The target is a helix-turn-helix conjugative transposon-like domain-containing protein from Eubacteriales, possibly just one domain of it: MVPEIYQGIVAYQSGDSTAAWTLVQKFTPLLKHYAFILHREDGFEDLQCYFLSLLKTLSLERLSSTSDGAIIKYIAISMHIFVFSLQTSFFRLWLDIIEGGFRL

The starting binder is a nanobody, numbered straight along its chain: QVQLQESGGGLVQPGGSLRLSCAASGSISSMINVGWYRQAPGKQRELVAAIIVKDRKVYADSVKGRFTISRDNAKNTVYLQMNSLKPEDTAVYYCTALILEDLEWYWGQGTQVTVSS

Computed backbone of the complex, before any changes:
């Protein structure tokens, strides 16, 4: 039997317009968790946009496992990396000021 | 505390139109994601239409071209315009929303739509 999350992602990638809604609803606890960590204006909306983009571009045939647990773990790791990258961009700006160069 | 209240249901002939409304209590309660579900007797509840992030609208295949979801953020209200209604659209219609202030999903009590000659 094909796992429920895997089936939802296949539908989403195949153009089922309602699959996006279902996936967001199912992953709301994860998105909420990172929205609280990120703690910024429009944080949840940005995470939702990233989440949907991640699932749209995921290479399903490259997954070593299609179990719901494996897919959830992959998504959680990707969300963690995304949140960390957003937080470090603030630190990057501070470094640019100290070095006296706005080369970017 | 957030409460969702549907209105606009009723009896209509085939080919007719109805406009459903769903209002969230509290003038500061921002709806992030909003959607309409329906449940006909003996059937599972199904998504009809929704607005997700960046005003992306999604529709069930059975209602595309006939139903239009919209929202008025100033009134904290979501609408479902239902045109060219069919007997198979007969159901209780429920709104649901994810609320920005607590990131929780809320459901309305439902409004009956009956399409019959």
């Amino acid at each position: 039997m094909v796992p429920e999350i895997y089936q939802g992602i296949v539908a989403y990638q195949s153009g089922d317009s309602t699959a996006a809604w279902t996936l967001v609803q199912k992953f709301t606890p994860l998105l909420k968790h990172y929205a609280f960590i990120l703690h910024r204006e429009d944080g949840f909306e940005d995470l939702q946009c990233y989440f949907l983009s991640l699932l749209k571009t995921l290479s399903l045939e490259r997954l070593s496992s299609t179990s719901d647990g494996a897919i959830i773990k992959y998504i959680a790791i990707s969300m963690h990396i995304f949140v960390f990258s957003l937080q470090t961009s603030f630190f990057r700006l501070w470094l640019d000021i100290i070095e006296g160069g706005f080369r970017l | 505390q957030v409460q969702l209240q549907e209105s606009g249901g009723g009896l209509v002939q085939p080919g007719g139109s109805l406009r459903l409304s769903c209002a969230a209590s509290g003038s500061i309660s921002s709806m992030i994601n909003v959607g309409w579900y329906r449940q006909a007797p003996g059937k599972q509840r199904e998504l009809v239409a929704a607005i997700i992030v960046k005003d992306r609208k999604v529709y069930a295949d059975s209602v595309k071209g006939r139903f239009t979801i919209s929202r008025d953020n100033a009134k904290n209200t979501v609408y479902l315009q239902m045109n060219s209604l069919k007997p198979e659209d007969t159901a209780v219609y429920y709104c649901t929303a994810l609320i920005l202030e607590d990131l929780e999903w809320y459901w309305g009590q439902g409004t009956q739509v009956t399409v019959s000659s």

The site is helical. The target's W21 is surrounded by the binder's framework residues Y37 and L47 and by side chains from all three CDR loops. The target's F44 offers another hydrophobic surface, while its Q25, T28, K32 and Q48 provide polar partners. All structures and binding changes here are computed, not measured. Each design is built on, and compared with, the best so far: the incumbent.

## Design 1: E104->I

The binder's E104, in CDR3, forms a salt bridge with the target's K32. Once E104->I is introduced, the predicted interaction weakens. Isoleucine only grazes K32 and cannot pair with its charge, which probably explains the loss. The starting design stays.

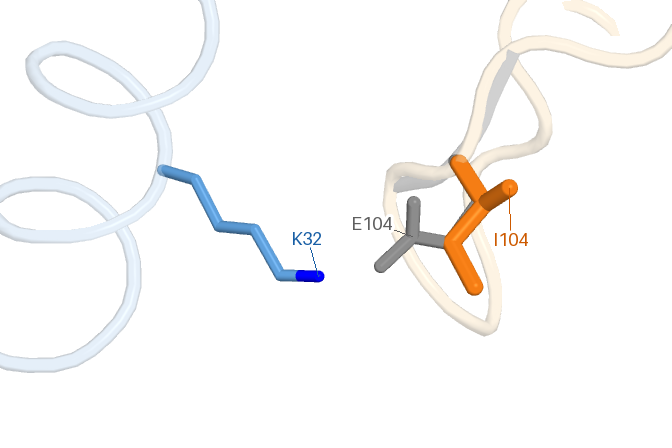
E104->I beside the target's K32, with the old side chain in gray, the new one in orange and target residues in blue. In every panel, a dashed line is a polar contact in that particular model; the text goes by what most predictions agree on, which may be fewer bonds.

## Design 2: Y59->P/L98->V

Y59 in CDR2 brushes the target's S17 and T18, and L98 in CDR3 rests against its F44. The prediction for this pair is sharply reduced affinity, with no reliable pose to inspect. Proline may distort the backbone, or the shorter valine may fall short of F44. Neither is kept.

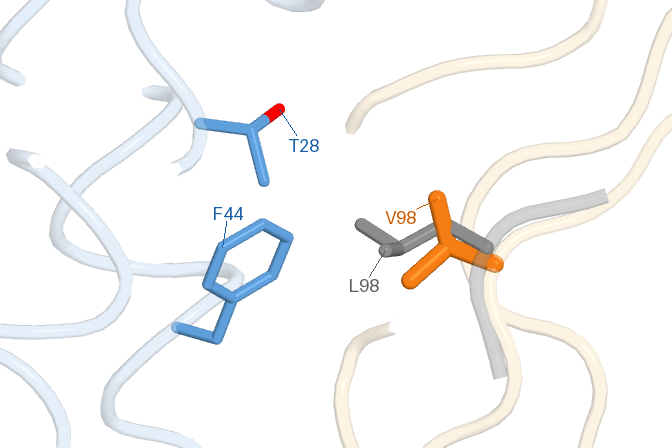
L98->V with the target's T28 and F44.

## Design 3: V34->M/Y59->F

V34 in CDR1 has marginal contact with the target's W21, as Y59 does with its S17 and T18. With both substitutions, the binder is predicted to bind more strongly and becomes the incumbent. M34 and F59 remain just as peripheral, so the contacts do not explain the gain, and neither can be credited alone.

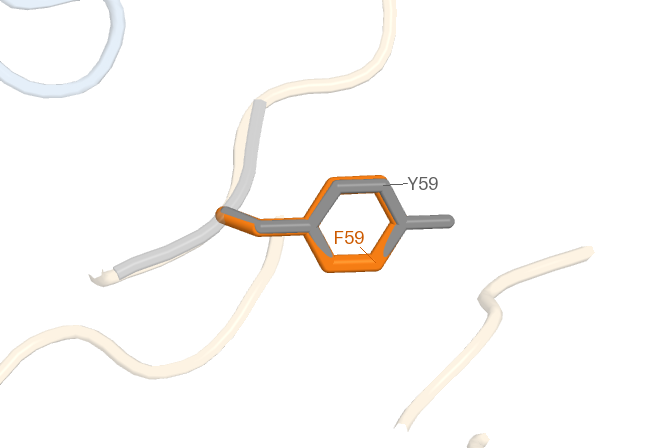
Y59->F, with no target residue near enough to be drawn.

## Design 4: G35->Y/D102->Y

The binder's G35 sits at the fringe of the target's W21, and D102 in CDR3 makes a backbone hydrogen bond to the target's K32. If both become tyrosine, binding is expected to weaken greatly. The model cannot place this variant with confidence, and it is dropped. A ring replacing glycine could crowd W21, though losing an acid near K32 may also matter.

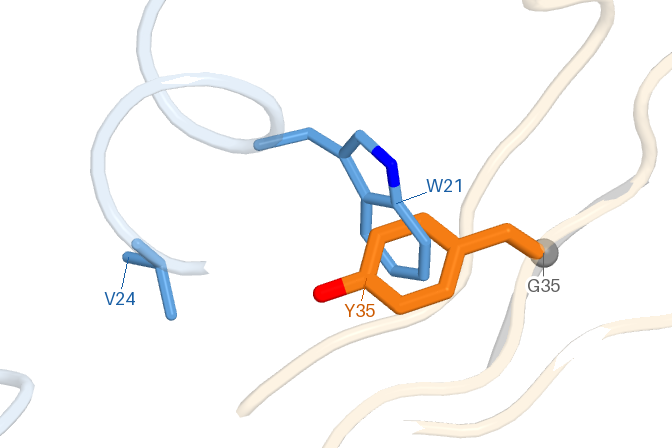
G35->Y overlaid on the incumbent's pose, with the target's W21 and V24.

## Design 5: N33->T/F59->V

N33 in CDR1 hydrogen-bonds to the target's Q48, while F59 skims its S17 and T18. The model's verdict on the pair is a probable severe impairment, without a dependable pose. Threonine may be too short to stand in for asparagine's amide, but valine's share of the damage is unknown. The incumbent stands.

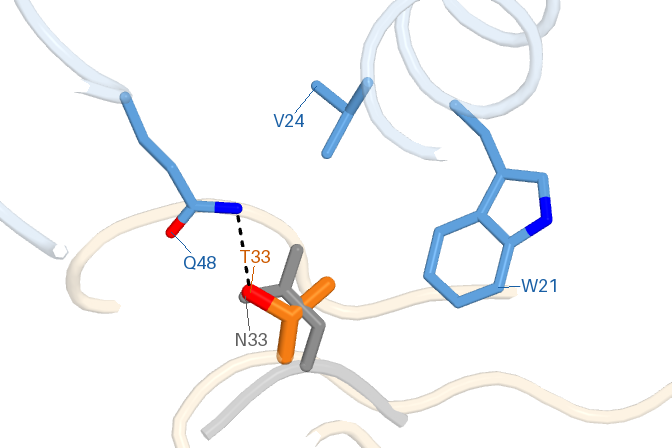
N33->T with the target's W21, V24 and Q48.

## Design 6: A50->G

The methyl group of A50, in CDR2, lies against the target's W21. Removing it improves predicted affinity, and this design takes over as incumbent. G50 hardly meets W21, but the binder's F59 gains a backbone hydrogen bond to the target's S17. A plausible reading is that the extra room lets this strand settle more favorably against the target.

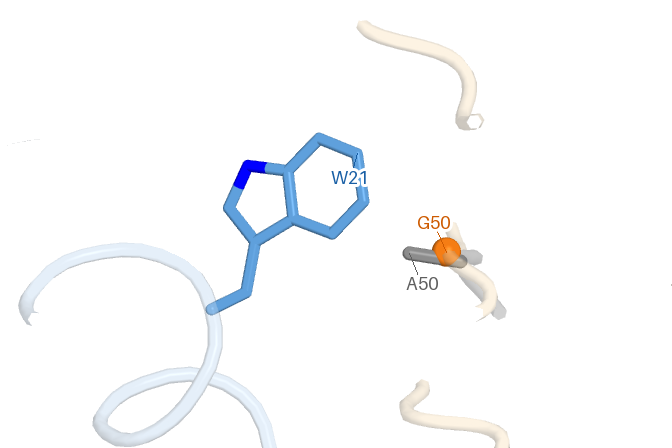
A50->G beside the target's W21.

## Design 7: K54->R

K54 in CDR2 leans on the target's C49. With K54->R in place, the modelled interaction persists essentially unaltered. Arginine keeps that contact and adds a salt bridge to the target's E45. Exposed charge pairs often give back much of their benefit in lost hydration, which may be happening here. Lysine stays.

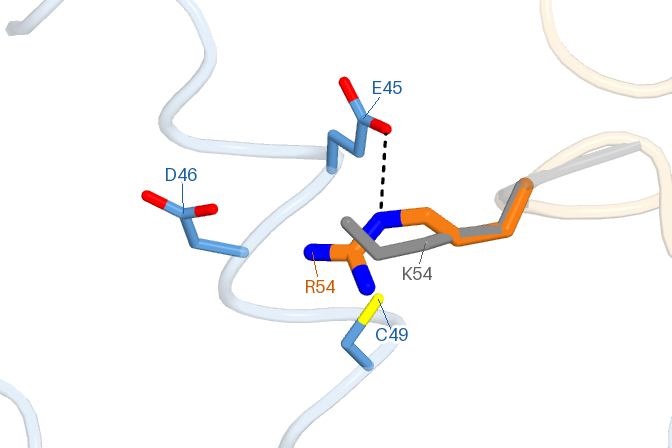
K54->R with the target's E45, D46 and C49.

## Design 8: M34->V/K54->R

Arginine again replaces the binder's K54 beside the target's C49, while M34, on the edge of the target's W21, returns to valine. The combination is computed to be affinity-neutral. R54 now bridges to the target's E45 and D46 while still touching C49. V34 remains marginal, and the binder's N33 picks up contact with W21. The added contacts bring no evident benefit, so the incumbent is unchanged.

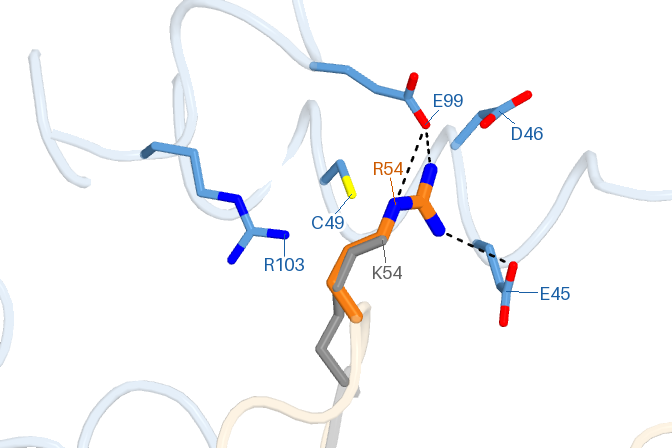
K54->R with the target's E45, D46, C49, E99 and R103.

## Design 9: F59->Y

The binder's F59 now has a backbone hydrogen bond to the target's S17. With tyrosine restored, the design is predicted to bind about as strongly as the incumbent. Y59 loses that bond and only brushes S17 and T18, suggesting that the bond alone does not account for the gain in design 6. F59 is retained.

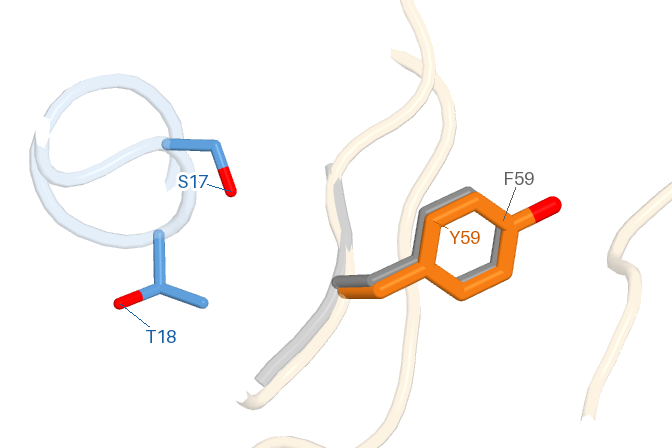
F59->Y with the target's S17 and T18.

## Design 10: V58->F

V58 in CDR2 sits against the target's S17. If phenylalanine takes its place, binding is expected to weaken. The ring reaches the target's S17, A20 and W21, and the binder's I52 gains contact with Q48. However, the binder's K54 loses the target's C49, and its T96 loses W21. The extra bulk seems to shift the surrounding fit, and valine stays.

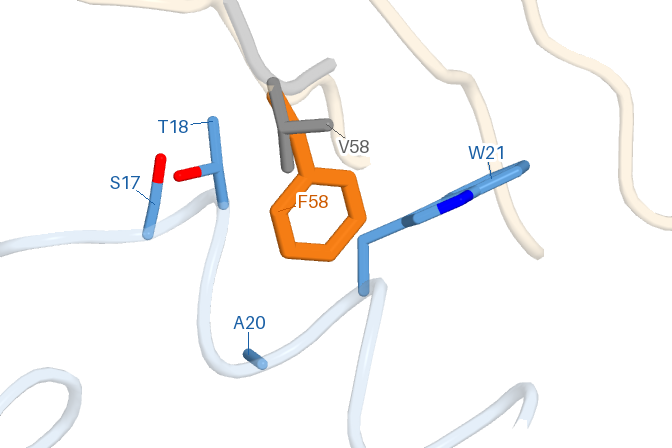
V58->F with the target's S17, T18, A20 and W21.

## Design 11: M34->A

The binder's M34 makes only glancing contact with the target's W21. Trimming it to alanine is a probable wash for binding. A34 is equally peripheral, so side-chain size here appears to matter little to the interface. Methionine carries forward.

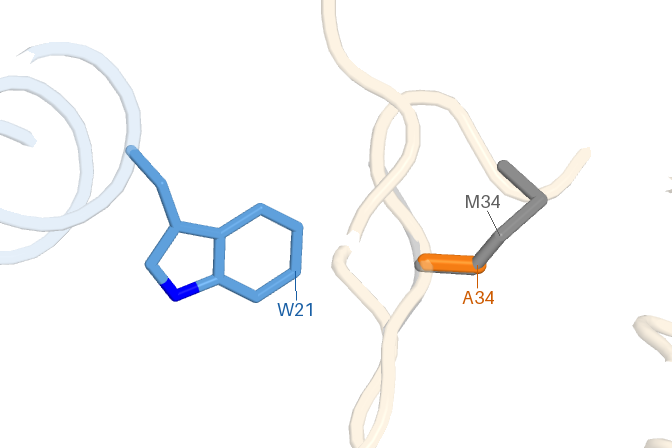
M34->A near the target's W21.

## Design 12: N33->D/W105->Y

N33 supplies the hydrogen bond to the target's Q48. W105 in CDR3 lies across the target's W21, Q25 and T28 and hydrogen-bonds to T28. Changing both weakens predicted affinity drastically and leaves no trustworthy pose. Aspartate swaps a neutral amide for a charge, while tyrosine has a smaller ring and a differently placed donor. Either could be responsible, and both are discarded.

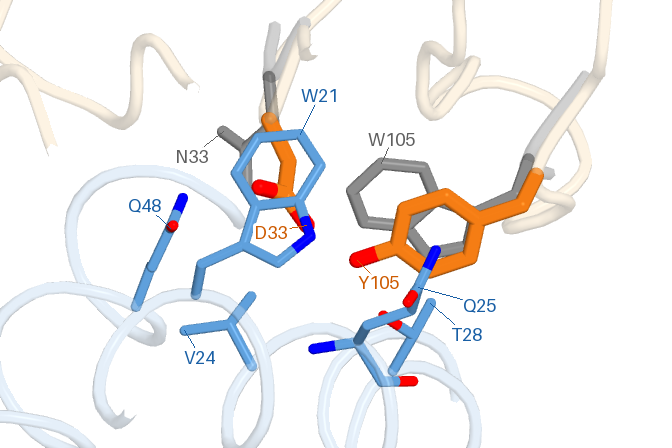
N33->D/W105->Y overlaid on the incumbent's pose, with the target's W21, V24, Q25, T28 and Q48.

## Design 13: N33->Y/G35->R

These CDR1 substitutions replace N33, the partner of the target's Q48, and G35, just at the edge of its W21. Once they are introduced, the predicted interaction becomes far weaker, and the binder's placement is uncertain. Both add considerable bulk where there may be little room. The incumbent remains.

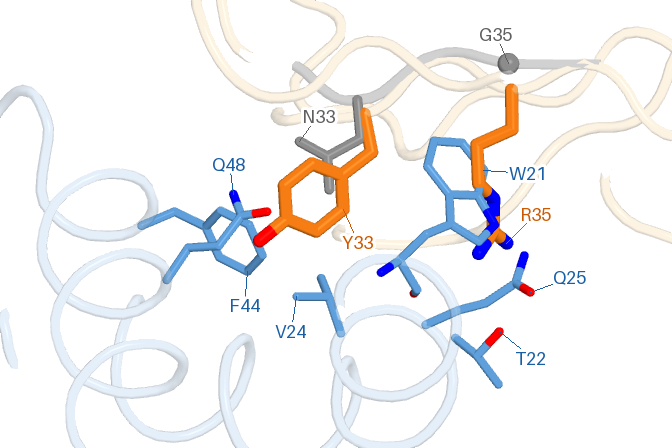
N33->Y/G35->R overlaid on the incumbent's pose, with target residues including W21, V24, F44 and Q48.

## Design 14: I52->L/V53->G

In CDR2, I52 contacts the target's W21, and V53 lies against its E45, Q48 and C49. The pair is predicted to enhance affinity, making this the new incumbent.

The binder's L52 spreads over the target's A20, W21 and V24, while G53 retains only faint contact with E45 and Q48. The binder's R56 now meets the target's own L52, its V58 reaches W21, and its K54 leaves the target's C49. Leucine may suit this hydrophobic patch better, and glycine may let the loop adjust, but their contributions cannot be separated.

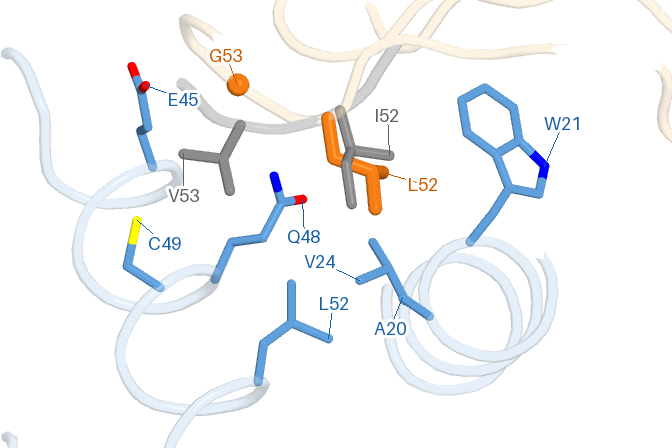
I52->L/V53->G with the target's A20, W21, V24, E45, Q48, C49 and L52.

## Design 15: N33->D/M34->V

The binder's N33 still bonds to the target's Q48, and M34 still skims its W21. With aspartate and valine there, the design is predicted to bind far more weakly, with no credible pose, and is set aside. Valine was tolerated in design 8, so suspicion falls on aspartate, which cannot donate a side-chain hydrogen bond as asparagine can.

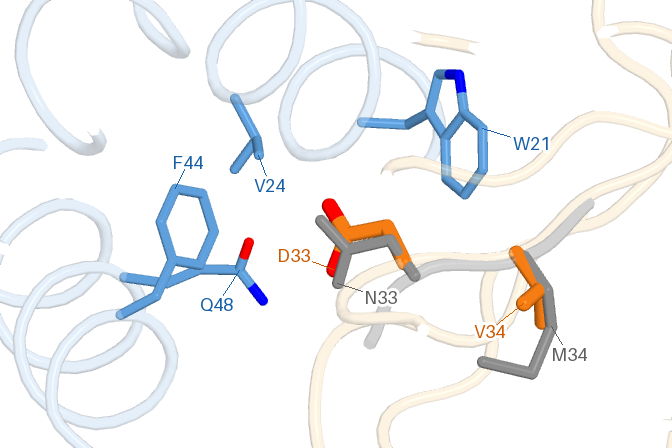
N33->D/M34->V overlaid on the incumbent's pose, with the target's W21, V24, F44 and Q48.

## Design 16: G50->N

The binder's G50 is only just in contact with the target's W21. If asparagine is introduced, binding is expected to weaken sharply, and no convincing pose emerges. Since even alanine fared worse than glycine, the likeliest explanation is that space beside the tryptophan is too tight. Glycine stays.

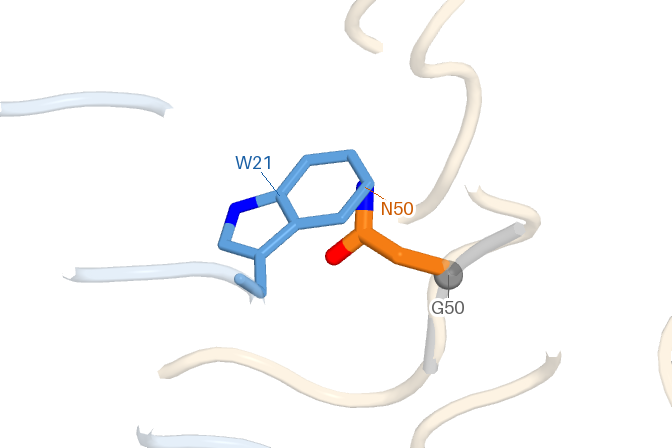
G50->N overlaid on the incumbent's pose, beside the target's W21.

## Design 17: F59->L

The binder's F59 meets the target's S17 through a backbone hydrogen bond. F59->L probably makes no real difference to predicted binding. Leucine keeps the bond, so an aromatic ring seems unnecessary here. With nothing gained, the incumbent keeps F59.

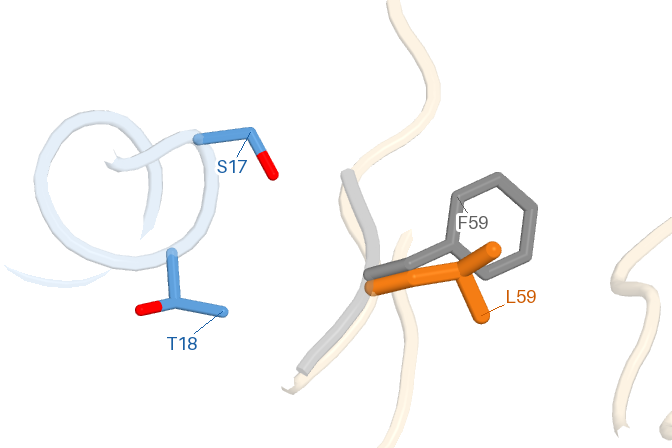
F59->L with the target's S17 and T18.

## Design 18: N33->L

Leucine is similar in shape to the binder's N33, the hydrogen-bonding partner of the target's Q48, but is nonpolar. The substitution lowers predicted affinity. L33 trades the bond for contact with the target's F44, while the binder's R56 loses the target's L52 and its V58 loses W21. Hydrophobic packing apparently does not replace what the amide provides, so N33 remains.

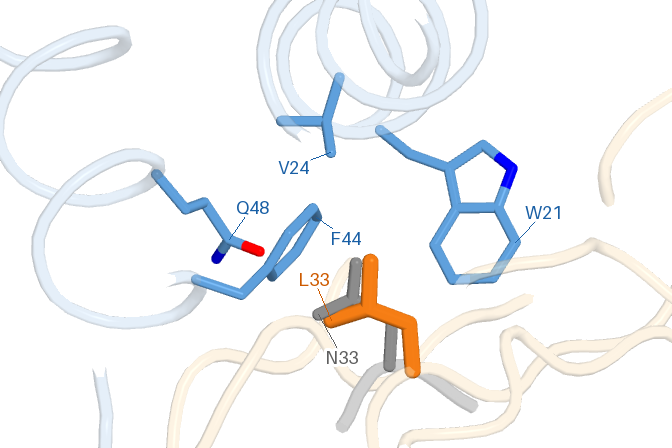
N33->L with the target's W21, V24, F44 and Q48.

## Design 19: N33->V

This time valine replaces the binder's N33 opposite the target's Q48. Once it is introduced, the modelled interaction weakens greatly, and the pose is no longer reliable. Valine cannot make the side-chain hydrogen bond, and its branch close to the backbone may fit worse than leucine's. It is not adopted.

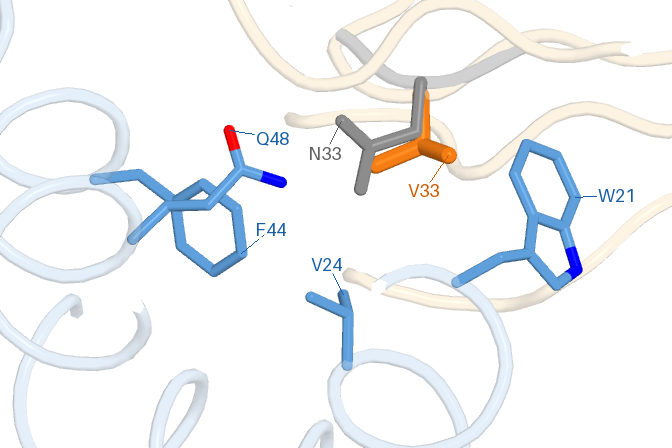
N33->V with the target's W21, V24, F44 and Q48.

## What this target wants

The best overall is design 14, which carries V34->M/A50->G/I52->L/V53->G/Y59->F. It is predicted to bind far better than the starting nanobody, with a confidently modelled interface: QVQLQESGGGLVQPGGSLRLSCAASGSISSMINMGWYRQAPGKQRELVAGILGKDRKVFADSVKGRFTISRDNAKNTVYLQMNSLKPEDTAVYYCTALILEDLEWYWGQGTQVTVSS

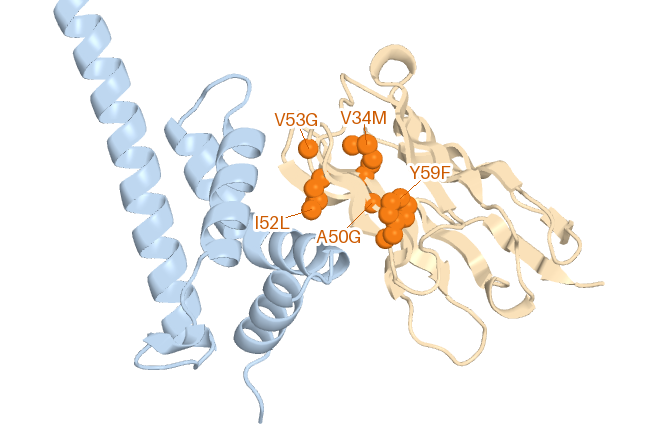
The final complex, with the target in pale blue, the binder in pale orange and side chains that differ from the start as orange spheres.

The predictions favor a close, uncrowded fit around the target's W21, supplied by the binder's Y37, L47, L52, V58, T96 and W105. Glycine is preferred at binder position 50, and leucine at 52 does well together with glycine at 53. Larger residues at 50 and 58 are best avoided. Bulk at 35 is also suspect, although it was only tried alongside other substitutions.

On the polar side, the predictions favor asparagine at binder position 33 facing the target's Q48, and glutamate at 104 facing its K32. Every design that replaced either fared worse. The final model also keeps Y37 hydrogen-bonded to the target's W21 and Q25, W105 bonded to its T28, and the hydrophobic I32, L98 and L103 against its F44, though none of these was tested alone.

There is more freedom at the edges. Binder position 34 accepts methionine, valine or alanine, and 59 accepts phenylalanine, tyrosine or leucine, while proline and valine at 59 appeared only in pairs that fared badly. Extra salt bridges from position 54 bring no predicted gain, so the model favors making room around the target's W21 over adding charge pairs at the rim.